# Substitutions in an antibody Fv against a KOW domain-containing protein

This site on a KOW domain-containing protein asks a binder to handle several kinds of chemistry at once. Acidic and basic side chains lie close together among exposed backbone groups, next to a strand surface with more nonpolar character. Burying the polar groups costs them their water, and a charge that complements one neighbour may repel another.

Target sequence: MNNQSNPQLGQLVKIRKGRNADQAAVIVAIADSKFVYIADGDKRKFDQPKKKNILHLELQPMISSEVVNSLNESGRVTNGKLRYAVHSFQESTNIQAEEKGD

Starting Fv: VH: QVQLVQSGAEVKKPGASVKVSCKASGYISAGDLIHWVRQAPGQGLEWMGRITLHLDLIKYAPRLQDRVTMTRDTSTSTVYMELSSLRSEDTAVYYCARAADETKFYWGQGTTVTVSS VL: DVVMTQSPLSLPVTLGQPASISCKSSQSLVNSDGNTALNWFQQRPGQSPRRLIYWASNRASGVPDRFSGSGSGTDFTLKISRVEAEDVGVYYCMQSKPAPYTFGQGTRLEIK

A model of the two together, with the target as the first chain:
């Protein structure tokens, strides 16, 4: 696969910088080689996704199959599925997270 | 309220291409879908594909995918369907239809395309 | 492709009497959201289609309550409780679970 660092539909991301740093979201569309659309089903609902430069995102290894399946079936995904995908990601990182003194 | 207005009737020769426009008015959200459906004279309905107005999510019917191209102009809220290598069997009324969420579905007025020698 | 089979294809009905149209799919239409992706459309003579029913049983906005949809899995029914003159036209079911979306052949409803 020649697309190792490229974003994918349904991929979890964290926002790297700005006032929204560390917030998680899901890629719901790919605009071009530099930009994607993200949504979380809460502040950034599917019908009002946020266009983001890929360089401002930390791409995560987790891809939500439920988000991908919905997008493939209907071209849409529910805000509930987006919230579930974000919540599942946050729980997995919290379990593995360790408090750091730095 | 949302209305869909399609471009006017077309007469084409076999082997040509046709490009039909569909302009959406009223409130439009990023995830709104436009479907293309055609109906040959005296026949039923055939789904051709769908495209989102603001996201890059496109799906074509496999039978048509090598001849159909759907594009959009977000500044004018217009989508286009282009069908190439026209044959007499492509003679049909071409409809666009907007799905504004899964509960709302509105049809354009239709565009008659006639392919004859 | 999912094959959608309607019956009957021609349906003459006396005004004021009920009408029933069957639609069968070649596979289950329950989608990943848990909804049944089955739609009914009405096309009056010379007009664009309009949606009557979505998710197998939900009436679209502005559709009279004499229209109802039922069914699950692969077998679906559209019912008109009392046919009116304005109901003349062709009725199509359509599945919207996997692409390509597919329509039934249509049922022509006529007043006899």

The structures and binding effects described here are plausible, but all are computed rather than measured. Binder residues carry H: or L: for the heavy or light chain, target residues have no prefix, and numbering is sequential along each chain. Each design is compared with the baseline, the best design so far.

## L:D33→F

The predicted effect of L:D33→F is strongly negative. In CDR-L1, the aspartate hydrogen-bonds to S70 and forms a salt bridge with K81. Phenylalanine can do neither, which may explain the loss, although the variant cannot be placed reliably on the target.

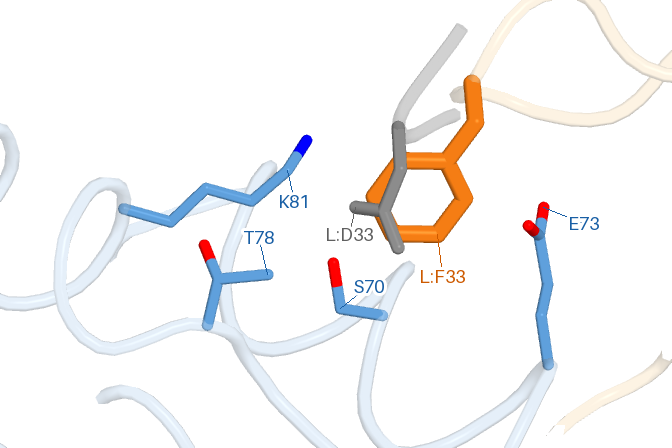
L:D33→F near S70, E73, T78 and K81, with the old side chain gray, the new one orange and target residues blue. Only one of the repeated predictions is pictured each time, with dashes for its possible hydrogen bonds; the text counts only contacts that most of the models share.

## H:L33→Y + H:R50→L

Together, H:L33→Y + H:R50→L are expected to reduce affinity sharply. The CDR-H1 leucine rests against R76, while the CDR-H2 arginine contacts S74 and hydrogen-bonds to the backbone of N72 and E73. Leucine cannot replace those bonds, but with two substitutions and no dependable pose, the cause remains open.

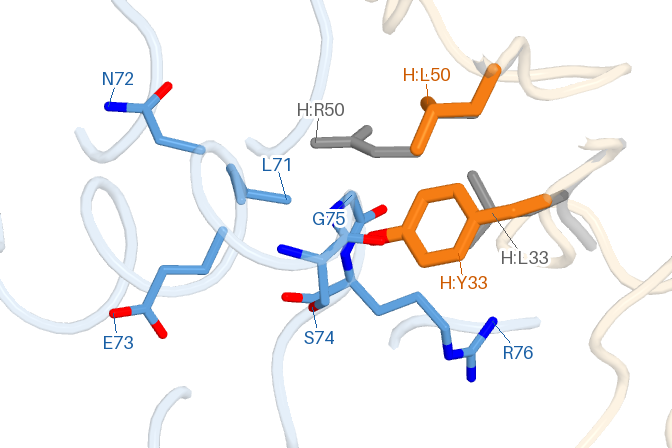
H:L33→Y + H:R50→L laid onto the baseline pose, beside N72, E73, S74 and R76.

## H:G31→R + H:L33→Q

H:G31→R + H:L33→Q has a positive predicted effect, and both CDR-H1 substitutions enter the baseline. Glycine offers only backbone hydrogen bonds, to D47 and R76. Arginine keeps the bond to R76, lies against F46, D47 and R76, forms a salt bridge with D47 and hydrogen-bonds to the V77 backbone. Glutamine preserves the leucine's contact with R76 and adds a bond to the S74 backbone.

Nearby, H:T52 gains a bond to the G75 backbone and the H:A99 backbone gains one to R76, while H:S29 loses contacts with D47. The richer network plausibly outweighs the repulsion between H:R31 and R76, though the pair must share the credit.

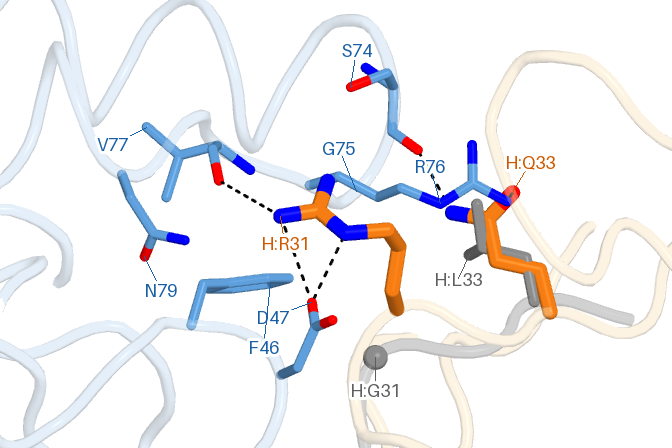
H:G31→R + H:L33→Q with F46, D47, S74, R76 and V77.

## H:R50→W + H:D101→S

A large reduction in affinity is expected from H:R50→W + H:D101→S. Tryptophan settles against G75 without the arginine's bonds to N72 and E73, and the bonds from H:R31 to V77 and H:T52 to G75 also disappear. In CDR-H3, either residue at H:101 only grazes R76, so the arginine's removal is the likelier cause.

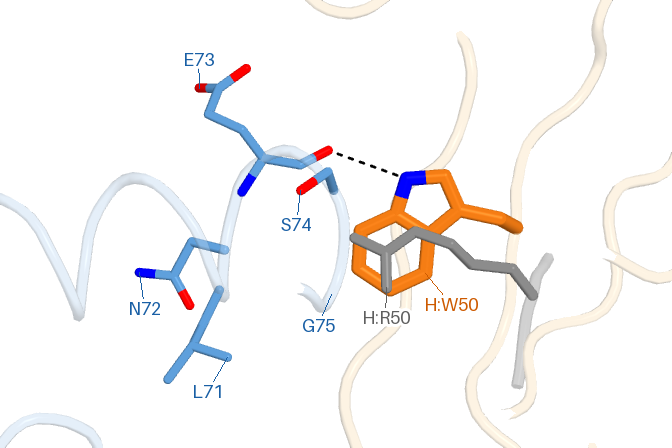
H:R50→W beside the target segment from L71 to G75.

## H:A30→L

With H:A30→L, predicted affinity is essentially unchanged, and the baseline keeps alanine. The larger CDR-H1 side chain actually makes less contact with D47. H:H54 picks up contacts with F46 and D47, while H:R31 and H:L57 lose some of theirs, so gains and losses may cancel.

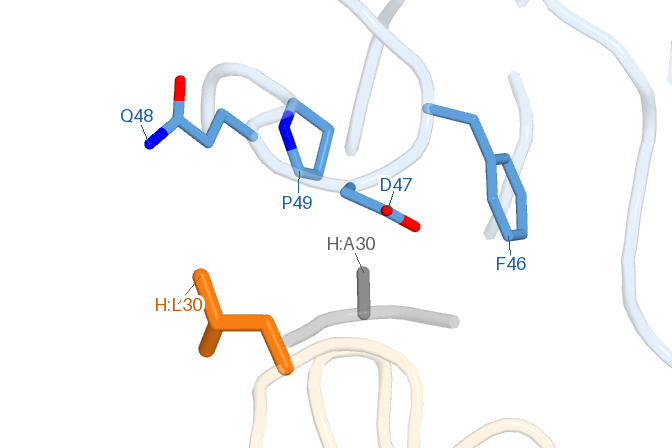
H:A30→L by the target loop from F46 to P49.

## H:R50→H + H:L57→A

For the CDR-H2 pair H:R50→H + H:L57→A, the predicted effect is strongly negative. Histidine hardly reaches S74 and makes neither bond to N72 and E73, and alanine gives up the leucine's contact with A29. H:R31 and H:T52 lose their bonds to the target backbone too. Both new side chains may simply be too short.

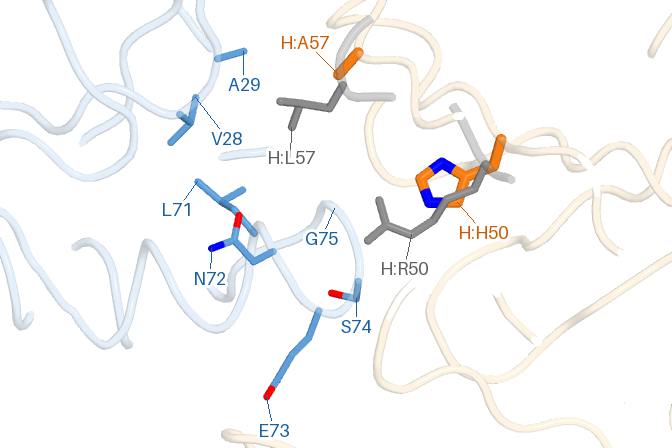
H:R50→H + H:L57→A with A29, N72, E73 and S74.

## H:A30→M + H:E102→Y

H:A30→M + H:E102→Y is expected to reduce affinity greatly. In the baseline, the alanine touches D47 and the CDR-H3 glutamate lies against R76. Removing a negative charge beside R76 could be costly, but the modelled pose is too uncertain to show what either new residue does.

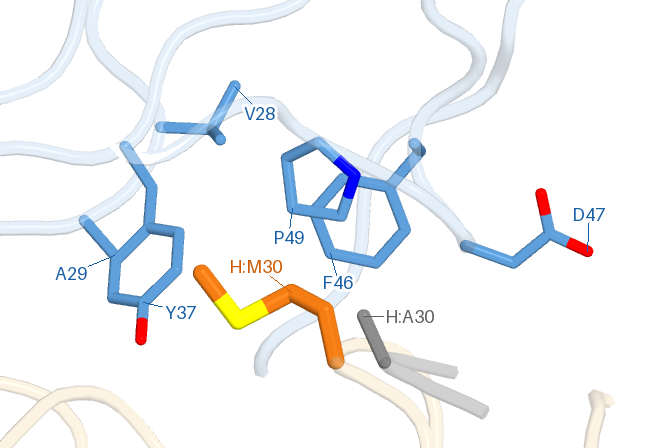
H:A30→M with Y37, F46, D47 and P49.

## H:R31→Y

The predicted effect of H:R31→Y is negative. Tyrosine retains the backbone hydrogen bond and packing with R76, but loses the D47 salt bridge, the F46 contact and the bond to V77. H:L57 also leaves A29. This single substitution suggests that arginine supplies something through its charge and reach that bulk alone does not.

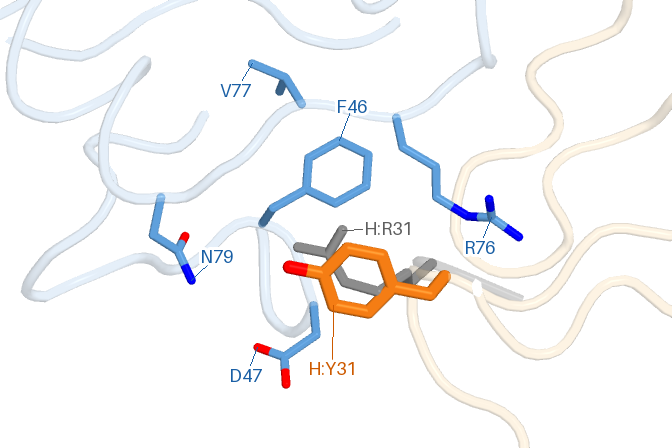
H:R31→Y among F46, D47, R76 and V77.

## H:R31→E + L:S32→Y

Affinity is expected to fall steeply with H:R31→E + L:S32→Y. Glutamate still fits against F46, D47 and R76, but puts an acid beside D47 in place of a salt bridge. In CDR-L1, serine bonds to E73 and K81 through both backbone and side chain, and tyrosine trades all of this for a contact with N69. Either change could be damaging.

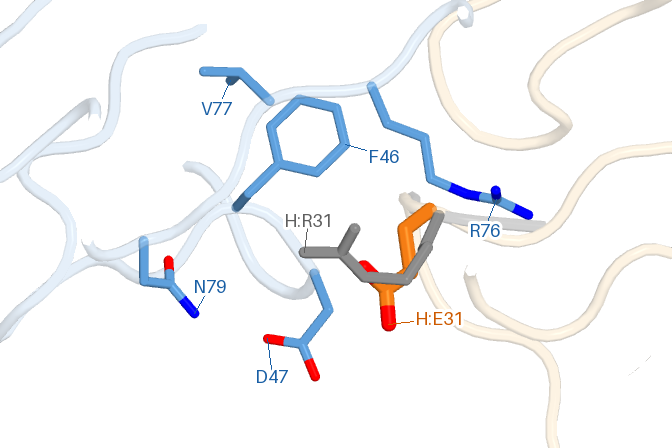
H:R31→E with F46, D47, R76 and V77.

## H:L57→W

On its own, H:L57→W has a strongly negative predicted effect. Leucine sits against A29, whereas tryptophan contacts L9, L71 and G75, and the bond from H:T52 to G75 is lost. The large ring touches more of the target, but probably disturbs how CDR-H2 is seated.

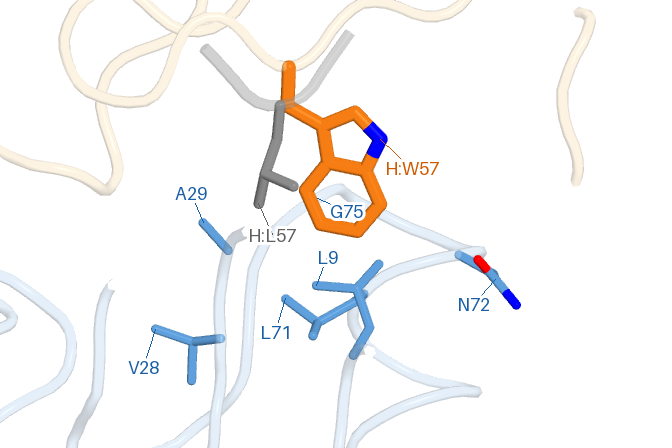
H:L57→W amid L9, A29, L71 and G75.

## H:A100→E + L:D33→N

H:A100→E + L:D33→N is expected to enhance affinity, and both substitutions are carried forward. Asparagine replaces the salt bridge to K81 with a hydrogen bond, so a neutral polar partner appears sufficient there. The CDR-H3 glutamate, like the alanine before it, only brushes R76, although longer-range attraction is possible. H:R50 gains a bond to the S74 backbone, while H:R31 loses its V77 bond and its packing with R76, easing the close approach of like charges. These mixed changes do not reveal which substitution helps.

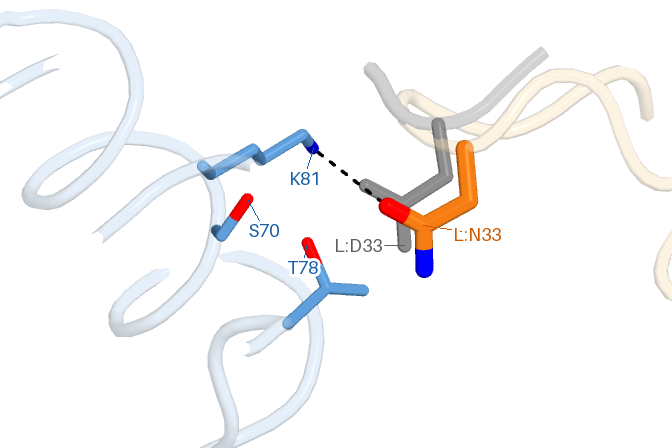
L:D33→N near S70, T78 and K81.

## H:D56→P

The predicted effect of H:D56→P is positive, and proline joins the baseline. The CDR-H2 aspartate has no lasting contact with the target, whereas proline lies against A29, A31 and Y37 on the strands. A compact nonpolar ring suits these methyl groups and the aromatic side chain, and may also stiffen the loop. H:R31 regains its packing with R76, although H:T52 loses its bond to G75.

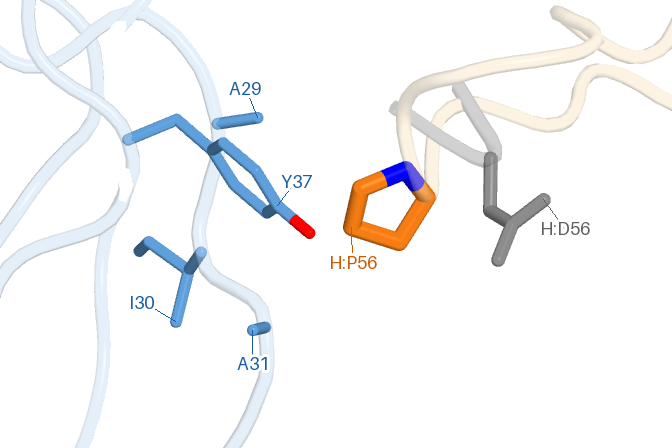
H:D56→P with A29, I30, A31 and Y37.

## H:L57→F

H:L57→F is expected to reduce affinity. Phenylalanine keeps the A29 contact and adds L9, L71 and G75, but H:R50 loses its bond to S74 and H:L55 its contact with P49. As with tryptophan, an aromatic ring here seems to make contacts at its neighbours' expense.

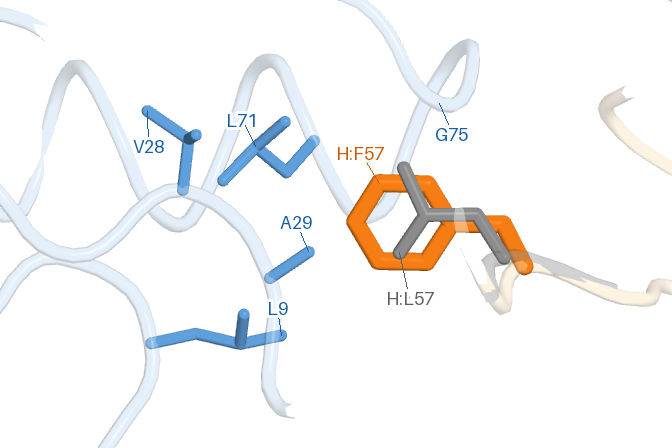
H:L57→F alongside L9, A29, L71 and G75.

## H:S29→I + H:D101→Q

Combining H:S29→I + H:D101→Q gives a negative predicted effect. In the current baseline, the CDR-H1 serine rests on D47 and the aspartate skims R76; neither replacement holds a steady contact. H:Y27 loses its hydrogen bond to Q48 and H:A30 comes away from P49. A new bond from L:Y101 to the E73 backbone apparently cannot make up for the looser CDR-H1.

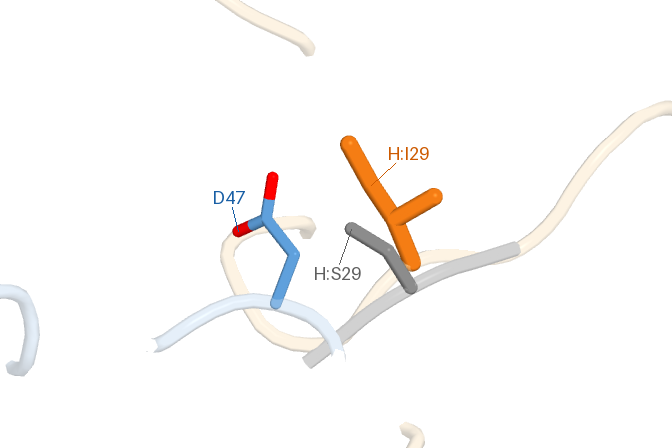
H:S29→I shown with D47.

## H:P56→A + L:K97→R

Reduced affinity is expected for H:P56→A + L:K97→R. Alanine loses the proline's contacts with A29, A31 and Y37, while in CDR-L3 both lysine and arginine scarcely meet E73. The lost strand packing is the more likely explanation.

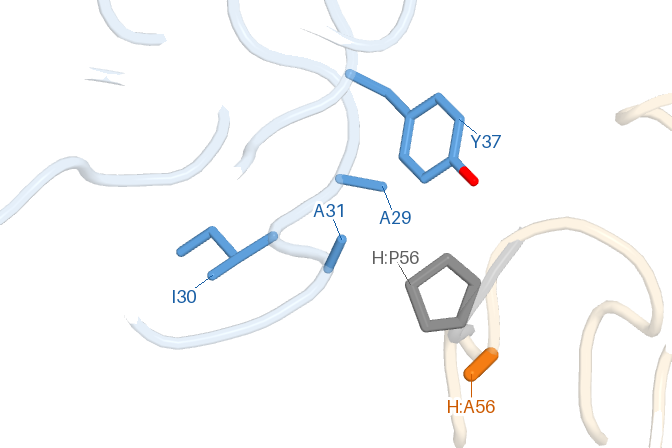
H:P56→A with A29, I30, A31 and Y37.

## L:N31→Y

For L:N31→Y, the predicted effect is negative. Neither side chain makes more than glancing contact with E73, but the adjacent L:S32 backbone and L:N33 both lose hydrogen bonds to K81. The cost therefore looks indirect, perhaps arising as CDR-L1 shifts to accommodate the ring.

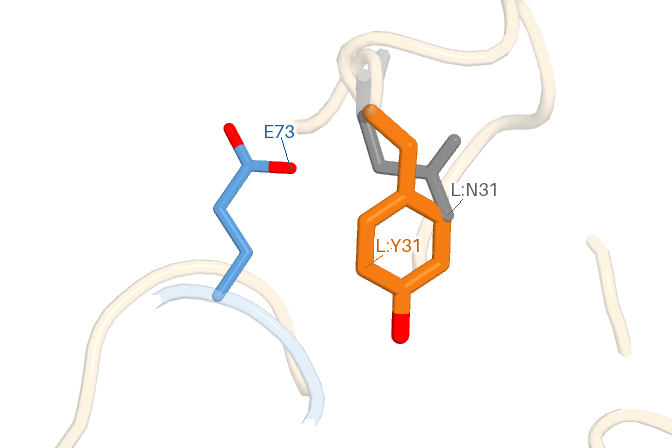
L:N31→Y shown with E73.

## H:Y27→F + H:A99→L

H:Y27→F + H:A99→L is expected to reduce affinity. Without the tyrosine hydroxyl, CDR-H1 loses its bond to Q48, and H:S29 and H:A30 shed contacts with the same target loop. Leucine in CDR-H3 keeps the alanine's backbone bond to R76. H:R50 and L:Y101 gain bonds to the backbone of L71 and E73, respectively, which hints at a shift of the Fv that either substitution could cause.

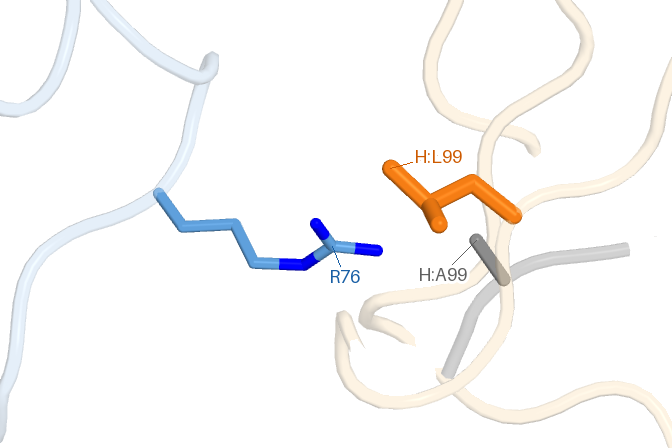
H:A99→L beside R76.

## The final design and what the target wants

The best design carries H:G31→R + H:L33→Q + H:D56→P + H:A100→E + L:D33→N. Its predicted affinity is greatly enhanced over the starting Fv, and its interface is modelled with confidence.

Final Fv: VH: QVQLVQSGAEVKKPGASVKVSCKASGYISARDQIHWVRQAPGQGLEWMGRITLHLPLIKYAPRLQDRVTMTRDTSTSTVYMELSSLRSEDTAVYYCARAEDETKFYWGQGTTVTVSS VL: DVVMTQSPLSLPVTLGQPASISCKSSQSLVNSNGNTALNWFQQRPGQSPRRLIYWASNRASGVPDRFSGSGSGTDFTLKISRVEAEDVGVYYCMQSKPAPYTFGQGTRLEIK

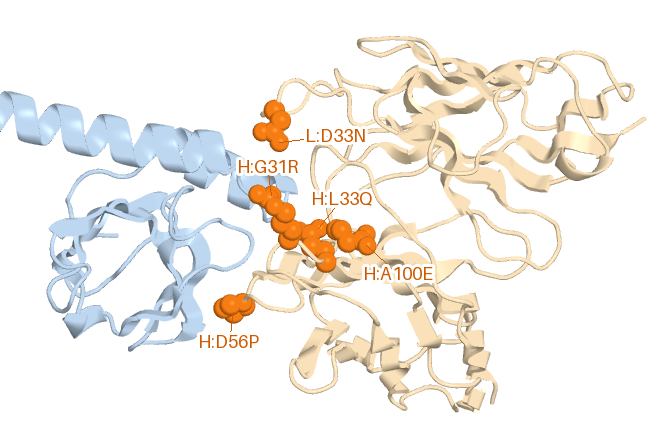
The whole final complex, with the target pale blue, the binder pale orange and side chains that differ from the start as orange spheres.

At the polar part of the site, the predictions favor long side chains that donate hydrogen bonds. Arginine at H:31 pairs with D47 while lying against F46 and R76. Glutamine at H:33 bonds to R76 and the S74 backbone, and arginine at H:50 engages that backbone as well. Around them, tyrosine at H:27 reaches Q48, and small residues at H:29, H:30 and H:99 sit close to the target loops, with leucine tolerated at H:30.

On the strands, they favor nonpolar side chains of moderate size: leucine at H:55, proline at H:56 and leucine at H:57. Opposite E73 and K81, they favor small polar residues, with serine at L:32 and asparagine at L:33.

The predictions argue against replacing either H:R31 or H:R50, although the latter is only changed in combination. They also disfavor aromatic rings at H:57 or from L:31 to L:33. Where such rings can be modelled, they come with the loss of existing hydrogen bonds, and touching more of the target does not appear to repay that cost.